# A nanobody against a Parcubacteria plasmid stabilization protein

An aspartate, with a phenylalanine as its neighbor, sat on one helix of the site studied here. The target was a plasmid stabilization protein from the Parcubacteria group, possibly just one domain of it, and the binder was a nanobody. All structures and outcomes were computed, with no assay behind them.

Target: MAKYIVLTTSLFDREAGKLAKFHRNITDVLSSVIFVLENDPFNNSRHYDIRKLESVKHGEGQFRIRLGQWRIRYDVEDDKVILYSFRDRKEGY

Starting nanobody: QVQLVESGGGLVQAGGSLKVSCAASGRYSPRVYMAWFRQAPGKEREFVSGISLLGITKYADSVKGRFTISRDNTKNTVSLQMDSLKPEDTAVYYCAAMSSSNGLVPPPERYHYWGQGTQVTVSS

The predicted pose of the binder on its target:
């Protein structure tokens, strides 16, 4: 059973849509990330490439998960994971 | 504080068309996977069609070729265009949303948010 509800922002949705136009695997990448984050957004298992960005304020995407070339920024608020951005590593976090 | 609101239901003659829409409101969106279900009197709620955030669609066999699901992420809406309607399509149509995608049609209990439904009636 998932422990967290994953939500998105309009910015995240726009960025994911742009990436999907040029990268056929974006749907699979997003599904994989959502599966990880709905169960273990703090990386308690230590199995994932997740970092808390100490210079970033809560509400601005303090956490970043990397999957291959892909970077997703998010926050955790109670039982919710909020996705803020979806970037290629060339474009930064 | 996510709300789903359906619109566009009504009465239409067999062979006609109707478009129902589902608007999601709130600062954040649970719209990773959105689906339409329908429920006729005395029957169980059944899956009609679903669409992922990035546009991957699924249809129940009974509606393939007649119904088309689409989404507009700019307007935060998901729509179901229903063509070649039959009396057996008469039902309350519900939109639903969930935060995860498992690849299969999720059972109703996996959906976190539900609309109140919109009536579609197809007369002979």
């Amino acid at each position: 059973m998932a422990k967290y509800i994953v939500l998105t922002t309009s910015l995240f949705d726009r960025e994911a849509g742009k990436l999907a136009k040029f990268h056929r695997n974006i749907t699979d990448v997003l599904s994989s990330v959502i599966f990880v984050l709905e169960n273990d957004p703090f990386n308690n298992s230590r199995h994932y490439d997740i970092r808390k960005l100490e210079s970033v304020k809560h509400g601005e995407g303090q956490f970043r998960i990397r999957l291959g070339q892909w970077r997703i920024r998010y926050d955790v608020e109670d039982d919710k994971v909020i996705l803020y951005s979806f970037r290629d590593r060339k474009e930064g976090y | 504080q996510v709300q789903l609101v359906e619109s566009g239901g009504g009465l239409v003659q067999a062979g006609g068309s109707l478009k129902v829409s589902c608007a999601a409101s709130g600062r954040y969106s649970p719209r990773v996977y959105m689906a339409w279900f329908r429920q006729a009197p005395g029957k169980e709620r059944e899956f009609v069609s679903g669409i992922s955030l990035l546009g991957i669609t699924k249809y129940a066999d009974s509606v393939k070729g007649r119904f088309t699901i689409s989404r507009d992420n700019t307007k935060n809406t998901v729509s179901l265009q229903m063509d070649s309607l039959k009396p057996e399509d008469t039902a309350v149509y519900y939109c639903a949303a969930m935060s995860s995608s498992n690849g299969l049609v999720p059972p109703p209990e996996r959906y976190h948010y539900w609309g109140q439904g919109t009536q579609v009636t197809v007369s002979s």

Numbering ran sequentially along each chain, without an antibody scheme. Every substitution was in the binder, and each mutant was built on and compared with the reference, the best design up to that point.

## 1. Arg31→Asn + Ser99→Asp + His112→Ser

Arg31 in CDR1 formed a salt bridge with target Asp13. In CDR3, Ser99 lay against target Ile5 and Val6, and His112 against Ile5. With these substitutions, predicted binding was weaker than for the reference, and no reliable pose emerged. Losing the salt bridge or putting a charge beside hydrophobic residues could each have hurt.

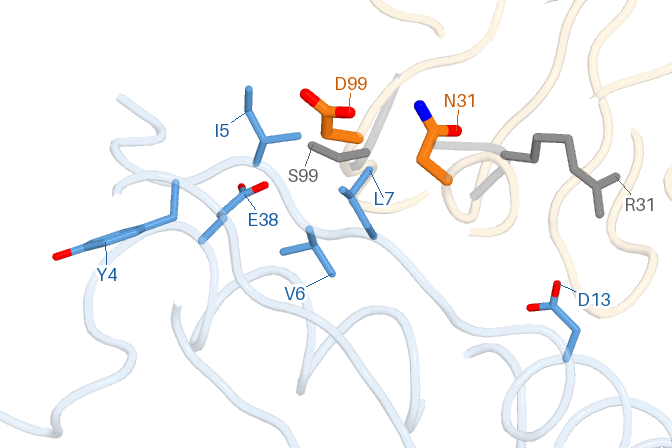
Ser99→Asp and Arg31→Asn near target Ile5, Val6 and Asp13, with old side chains gray, new ones orange and target residues blue. Each close-up shows one of several predicted models, with close polar atoms joined by dashes; the text follows the consensus of the predictions, so the two can differ.

## 2. Pro30→Ala + Leu53→Asp + Ser100→Arg

Pro30 grazed target Leu7, Leu53 in CDR2 packed against target Phe12 and Asp13, and Ser100 brushed target Ile34 and Glu38. My reading of the prediction was that the trio weakened binding. The complex could not be modelled with confidence. Repulsion between Asp53 and target Asp13 was one possible cause.

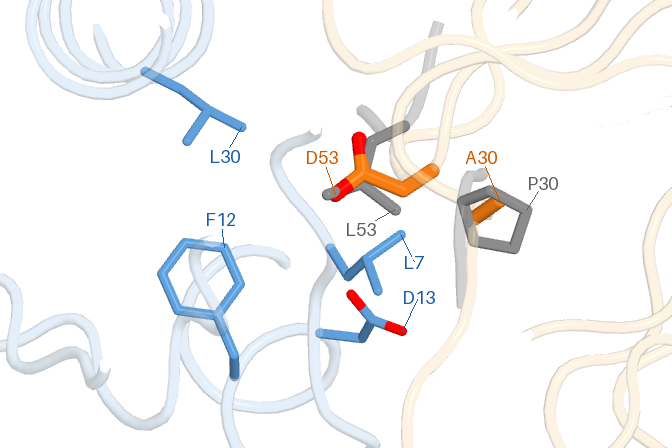
Leu53→Asp and Pro30→Ala with target Leu7, Phe12 and Asp13.

## 3. Val32→Phe

Val32 in CDR1 rested on target Ile34. With phenylalanine there, the binder plausibly bound worse, going by the prediction. Its placement became uncertain, perhaps because the ring needed more room than this hydrophobic spot offered.

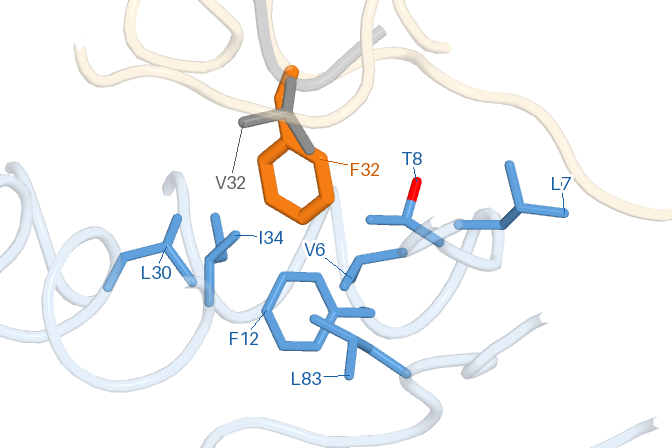
Val32→Phe with target Val6, Phe12, Leu30 and Ile34.

## 4. Leu54→Thr

Leu54 in CDR2 touched target Ala16, Ala20, Ile26, Thr27 and Leu30. According to the prediction, threonine made the binder better at holding the target, and this mutant became the reference.

Thr54 kept contact with target Ala20 and Thr27 and hydrogen-bonded to the latter. Leu53 now reached target Ala16 and Leu30, while framework Asn73 bonded to the backbone of target Asp13. The shorter side chain probably let the loop settle closer while supplying a polar partner.

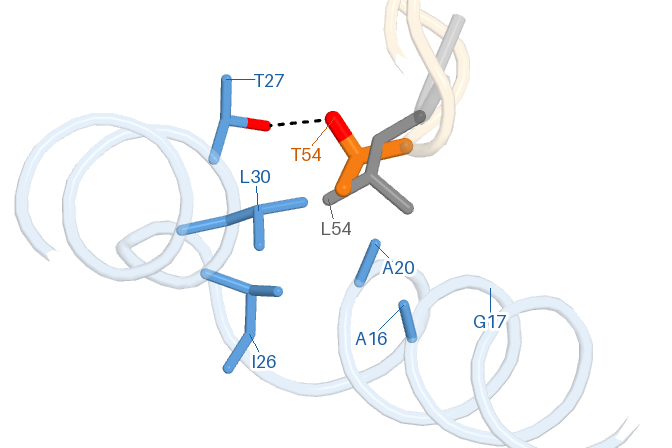
Leu54→Thr with target Ala16, Ala20, Ile26, Thr27 and Leu30.

## 5. Pro30→Val

Pro30 in CDR1 made only glancing contact with target Leu7. All told, the valine mutant was predicted to bind more weakly. Val30 did pack against Leu7, but binder Tyr113 lost its own contact there. That exchange, or the loss of proline's backbone restraint, may have been the cost.

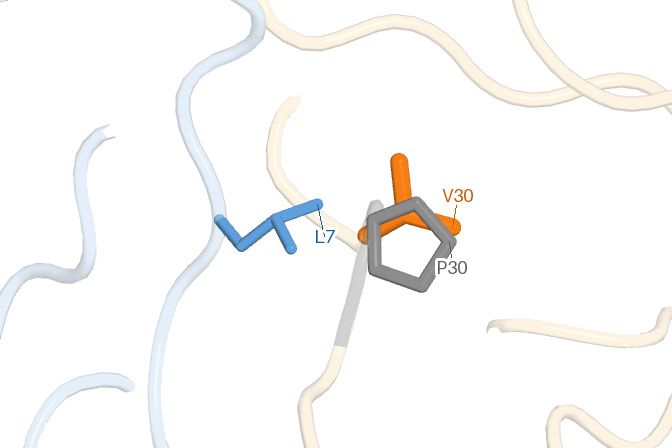
Pro30→Val beside target Leu7.

## 6. Tyr28→Arg + Ser29→Asn + Ser100→Asn

Tyr28 covered target Leu7, Thr9 and Ile82, Ser29 shared a backbone-to-backbone hydrogen bond with target Thr8, and Ser100 skimmed target Ile34 and Glu38. This mutant was computed to be affinity-enhancing and became the reference, keeping Thr54.

Arg28 retained target Leu7 and Ile82 and formed a salt bridge with Glu77. Asn29 kept the backbone pairing and added hydrogen bonds to target Thr8 and Asp13. Asn100 bonded to the backbone of target Ser31 and packed on Ile34. Binder Ser99 gained a bond to the backbone of target Val6, while binder Asn76 lost one to target Ser10. The richer polar network likely helped, though no single substitution could be credited.

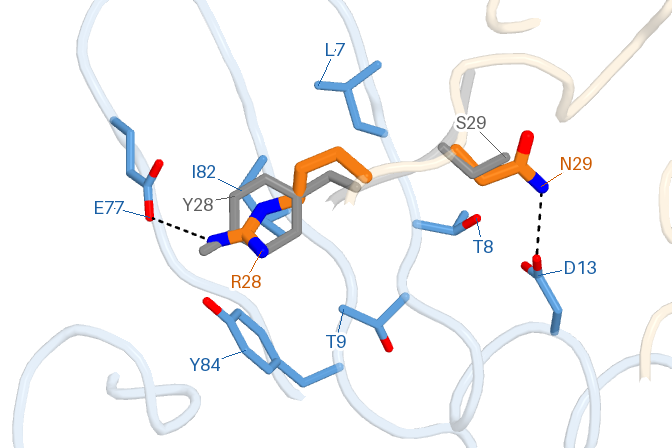
Tyr28→Arg and Ser29→Asn with target Leu7, Thr8, Asp13, Glu77 and Ile82.

## 7. Arg28→Thr + Leu53→Met + Tyr113→Val

Arg28 engaged target Leu7, Ile82 and Glu77, Leu53 lay on target Phe12, Asp13 and Ala16, and Tyr113 in CDR3 covered target Ile5 and Leu7. With these substitutions, predicted binding was far weaker, with no dependable pose. Shortening both residues over Leu7 may have uncovered the target's hydrophobic strand surface.

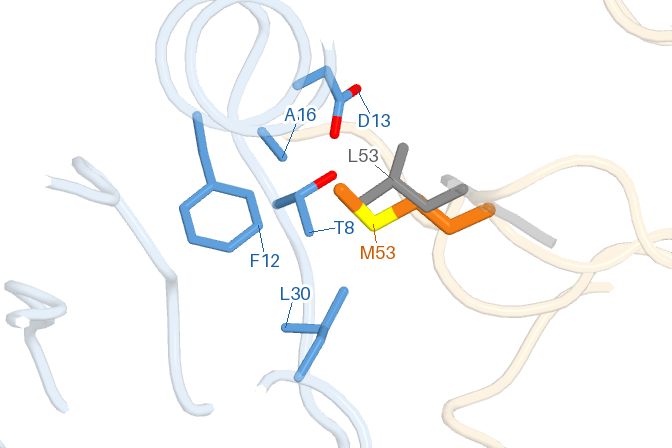
Leu53→Met with target Phe12, Asp13 and Ala16.

## 8. Ile56→Val + Asn100→Ser + His112→Asp

Ile56 in CDR2 grazed target Thr27, Asn100 held target Ser31 and Ile34, and His112 leaned on target Ile5. I took the prediction to mean that this set greatly weakened binding. No convincing complex resulted. Serine may have fallen short of the Ser31 backbone, and aspartate seemed a poor partner for Ile5.

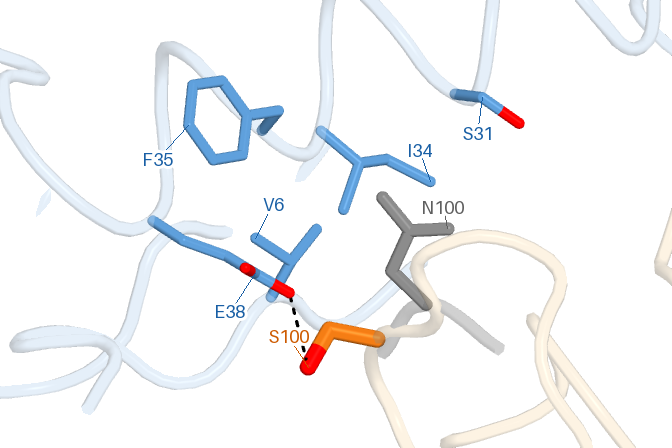
Asn100→Ser with target Ser31, Ile34 and Glu38.

## 9. Pro30→Ile

Pro30 still sat at the fringe of target Leu7. With isoleucine there, the binder was expected to bind much worse, and its position was unresolved. As with valine, a branched hydrophobic residue did not replace proline, suggesting that the shape of CDR1 mattered more than extra packing.

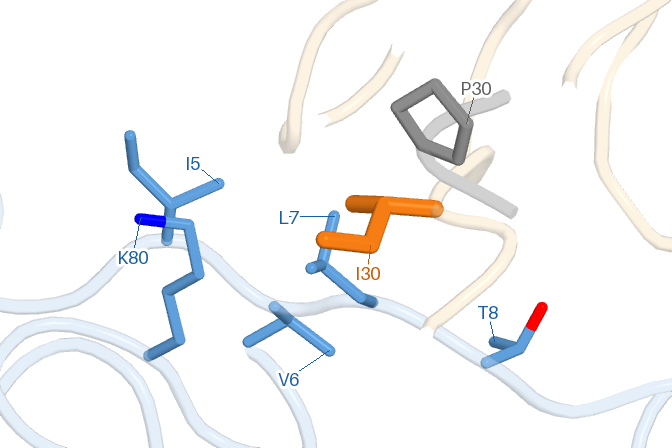
Pro30→Ile laid onto the earlier design's pose, near target Val6, Leu7 and Thr8.

## 10. Arg28→Asn + Asn29→Thr + His112→Asn

Arg28 paired with target Glu77 over Leu7 and Ile82, Asn29 bonded to target Thr8 and Asp13, and His112 touched target Ile5. According to the prediction, the mutant was far worse at holding the target. It had no trustworthy pose. The shorter residue at 28 and the lost amide at 29 may have loosened CDR1.

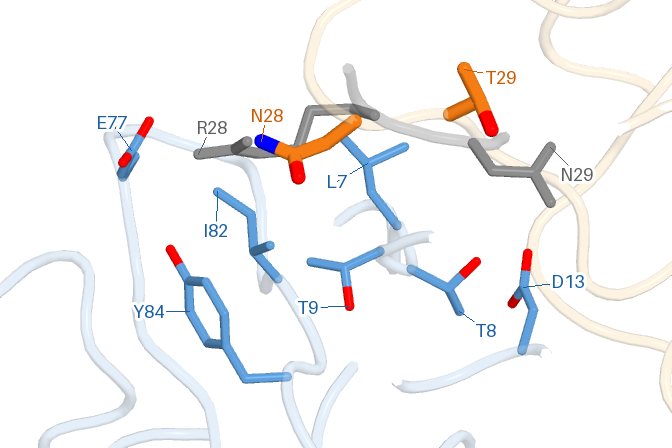
Arg28→Asn and Asn29→Thr with target Leu7, Thr8, Asp13 and Glu77.

## 11. Arg28→Lys + Pro30→Thr + Ser99→Lys

Arg28 contacted target Leu7, Ile82 and Glu77, Pro30 brushed Leu7, and Ser99 bonded to the backbone of target Val6. Overall, this mutant was predicted to bind much more weakly, without a settled pose. Lys28 preserved the charge, but losing proline or crowding position 99 could have overridden that.

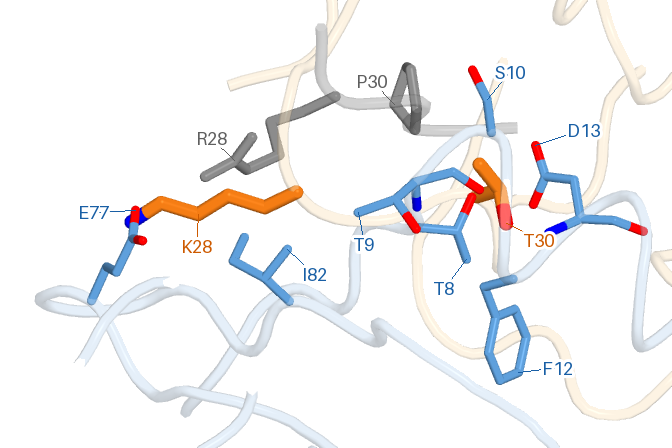
Arg28→Lys and Pro30→Thr laid onto the earlier design's pose, with target Thr8, Thr9, Glu77 and Ile82.

## 12. Ser99→Ile

Ser99 nestled against target Val6 and hydrogen-bonded to its backbone. The isoleucine mutant was computed to be sharply affinity-lowering and could not be placed reliably. Despite the hydrophobic neighbors, this position appeared to need a small polar residue, in keeping with the earlier mutants carrying aspartate or lysine.

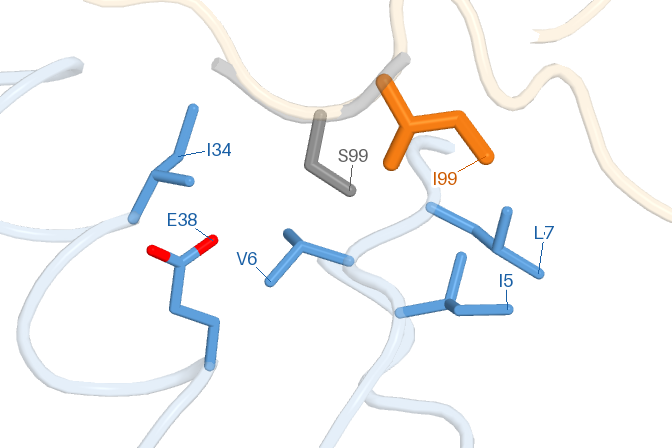
Ser99→Ile with target Ile5, Val6 and Leu7.

## 13. Leu53→Phe

Leu53 fitted against Phe12, Asp13 and Ala16 on the target helix. With phenylalanine in place, predicted binding was far weaker, and the pose was uncertain. Hydrophobicity alone seemed insufficient, and the rigid ring probably fitted less well than leucine's branched tip.

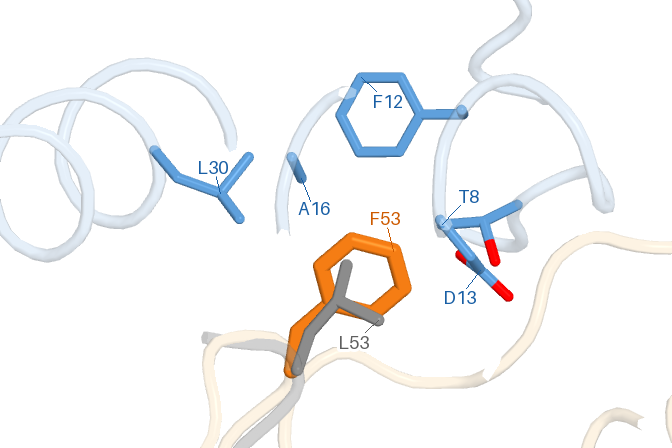
Leu53→Phe laid onto the earlier design's pose, with target Phe12, Asp13 and Ala16.

## 14. Arg28→Ser + Asn100→Leu + His112→Met

Arg28 spanned target Leu7, Ile82 and Glu77, Asn100 bonded to the backbone of target Ser31, and His112 met target Ile5. As I read the prediction, these substitutions severely weakened binding. No credible arrangement emerged. Serine offered little to cover the strands, and leucine could not supply a side-chain hydrogen bond.

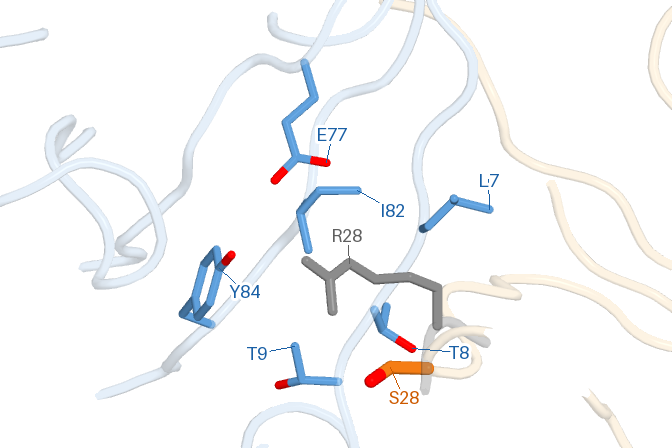
Arg28→Ser laid onto the earlier design's pose, with target Leu7, Glu77 and Ile82.

## 15. Arg27→Ser + Arg28→Tyr + Asn29→Gly

Arg27 grazed target Thr8 and Thr9, Arg28 engaged target Leu7, Ile82 and Glu77, and Asn29 bonded to target Thr8 and Asp13. On the computed evidence, this mutant plausibly bound worse.

Ser27 remained peripheral, Tyr28 covered target Leu7, Thr9 and Ile82 without the salt bridge, and Gly29 kept only the backbone pairing with target Thr8. Binder Arg31 gained bonds to target Thr8 and Asp13, and Pro30 packed on target Leu7. However, Asn100 lost its bond to target Ser31 and Tyr113 left Leu7. The losses apparently outweighed the gains.

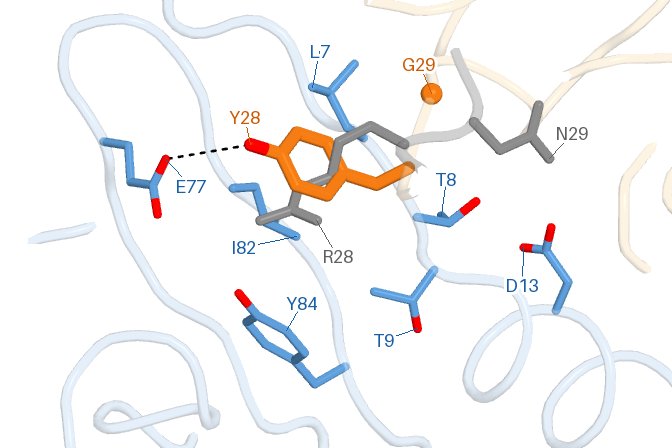
Arg28→Tyr and Asn29→Gly with target Leu7, Thr8, Asp13 and Ile82.

## 16. Arg28→Phe

Arg28 lay across target Leu7 and Ile82, ending in a salt bridge with Glu77. According to the prediction, phenylalanine made the binder better at holding the target, and this mutant became the reference.

Phe28 gave up the salt bridge and packed against target Leu7, Thr9 and Ile82. A flat nonpolar ring probably suited this patch better than a flexible charged chain. Tyrosine had reached the same residues, but never alongside Asn29.

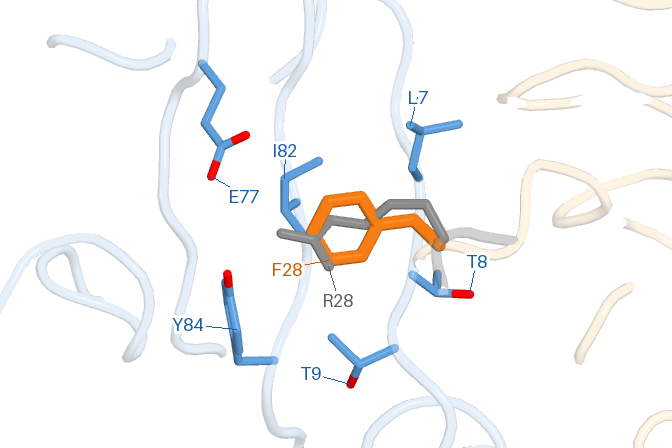
Arg28→Phe with target Leu7, Thr9, Glu77 and Ile82.

## 17. Thr54→Ala

Thr54 touched target Ala20 and hydrogen-bonded to target Thr27. All told, the alanine mutant was predicted to bind far more weakly. Ala54 still touched Thr27 but lost the hydrogen bond and the Ala20 contact, and a new salt bridge from binder Arg27 to target Glu77 did not compensate. Threonine's advantage over leucine therefore seemed to involve its hydroxyl and fit, beyond simply being smaller.

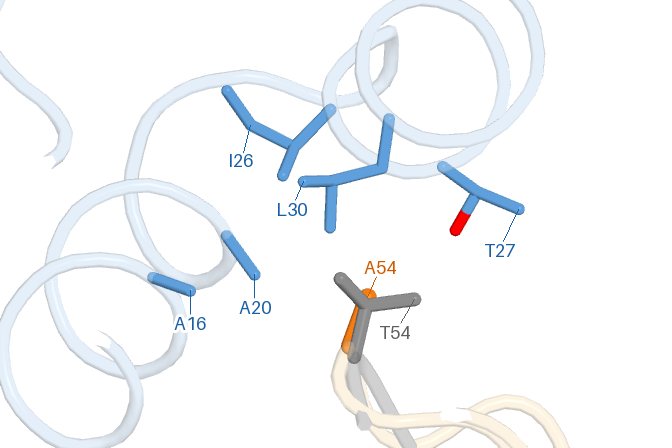
Thr54→Ala with target Ala20, Ile26 and Thr27.

## 18. Pro30→Val + Leu53→Ala + His112→Asp

Pro30 skimmed target Leu7, Leu53 packed on target Phe12, Asp13 and Ala16, and His112 rested on target Ile5. This mutant was computed to be strongly affinity-lowering, with no reliable pose. Val30 had already fared poorly alone, and reduced packing at 53 or a charge beside Ile5 may have added to that.

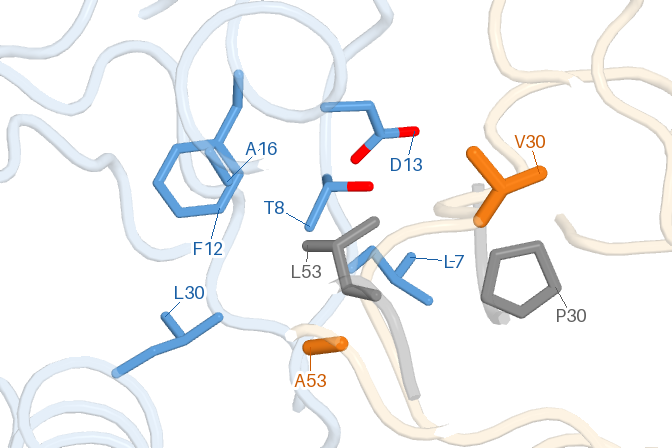
Leu53→Ala and Pro30→Val laid onto the earlier design's pose, with target Leu7, Phe12 and Ala16.

## What the predictions favored

The best design was mutant 16, which differed from the start by Tyr28→Phe + Ser29→Asn + Leu54→Thr + Ser100→Asn. It was predicted to bind far better than the starting nanobody, although its interface was modelled with only moderate confidence.

Final nanobody: QVQLVESGGGLVQAGGSLKVSCAASGRFNPRVYMAWFRQAPGKEREFVSGISLTGITKYADSVKGRFTISRDNTKNTVSLQMDSLKPEDTAVYYCAAMSNSNGLVPPPERYHYWGQGTQVTVSS

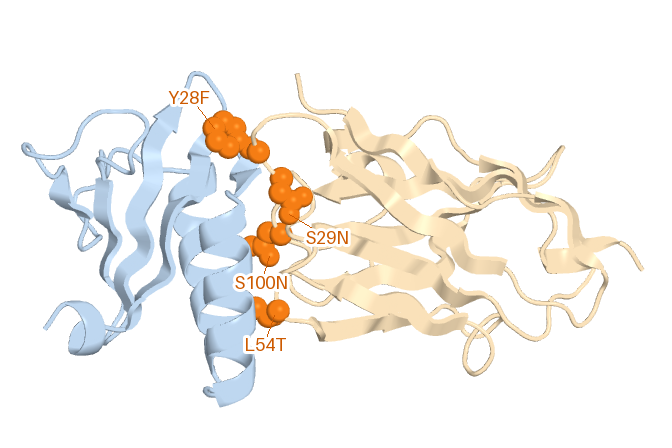
The whole final complex, with the target pale blue, the binder pale orange and side chains that differ from the start as orange spheres.

On the target's strands, the predictions favored an aromatic ring at binder position 28 over Leu7, Thr9 and Ile82, even at the price of a salt bridge. Binder His112 and Tyr113 covered target Ile5 and Leu7, while a small polar Ser99 met the backbone of target Val6.

On the helices, they favored binder Leu53 against target Phe12 and Ala16, and a compact hydroxyl-bearing Thr54 beside target Ala20 and Thr27. Binder asparagines supplied further hydrogen bonds: Asn29 to target Thr8 and Asp13, Asn73 to the Asp13 backbone, and Asn100 to the backbone of target Ser31. The separate contributions of these asparagines, His112 and Tyr113 were never isolated.

The clearest things to avoid in the binder were replacing Pro30 with a branched hydrophobic residue, adding bulk at 32, 53 or 99, and trimming Thr54 to alanine. Overall, the predictions favored closely sized hydrophobic side chains flanked by short hydrogen-bonding ones.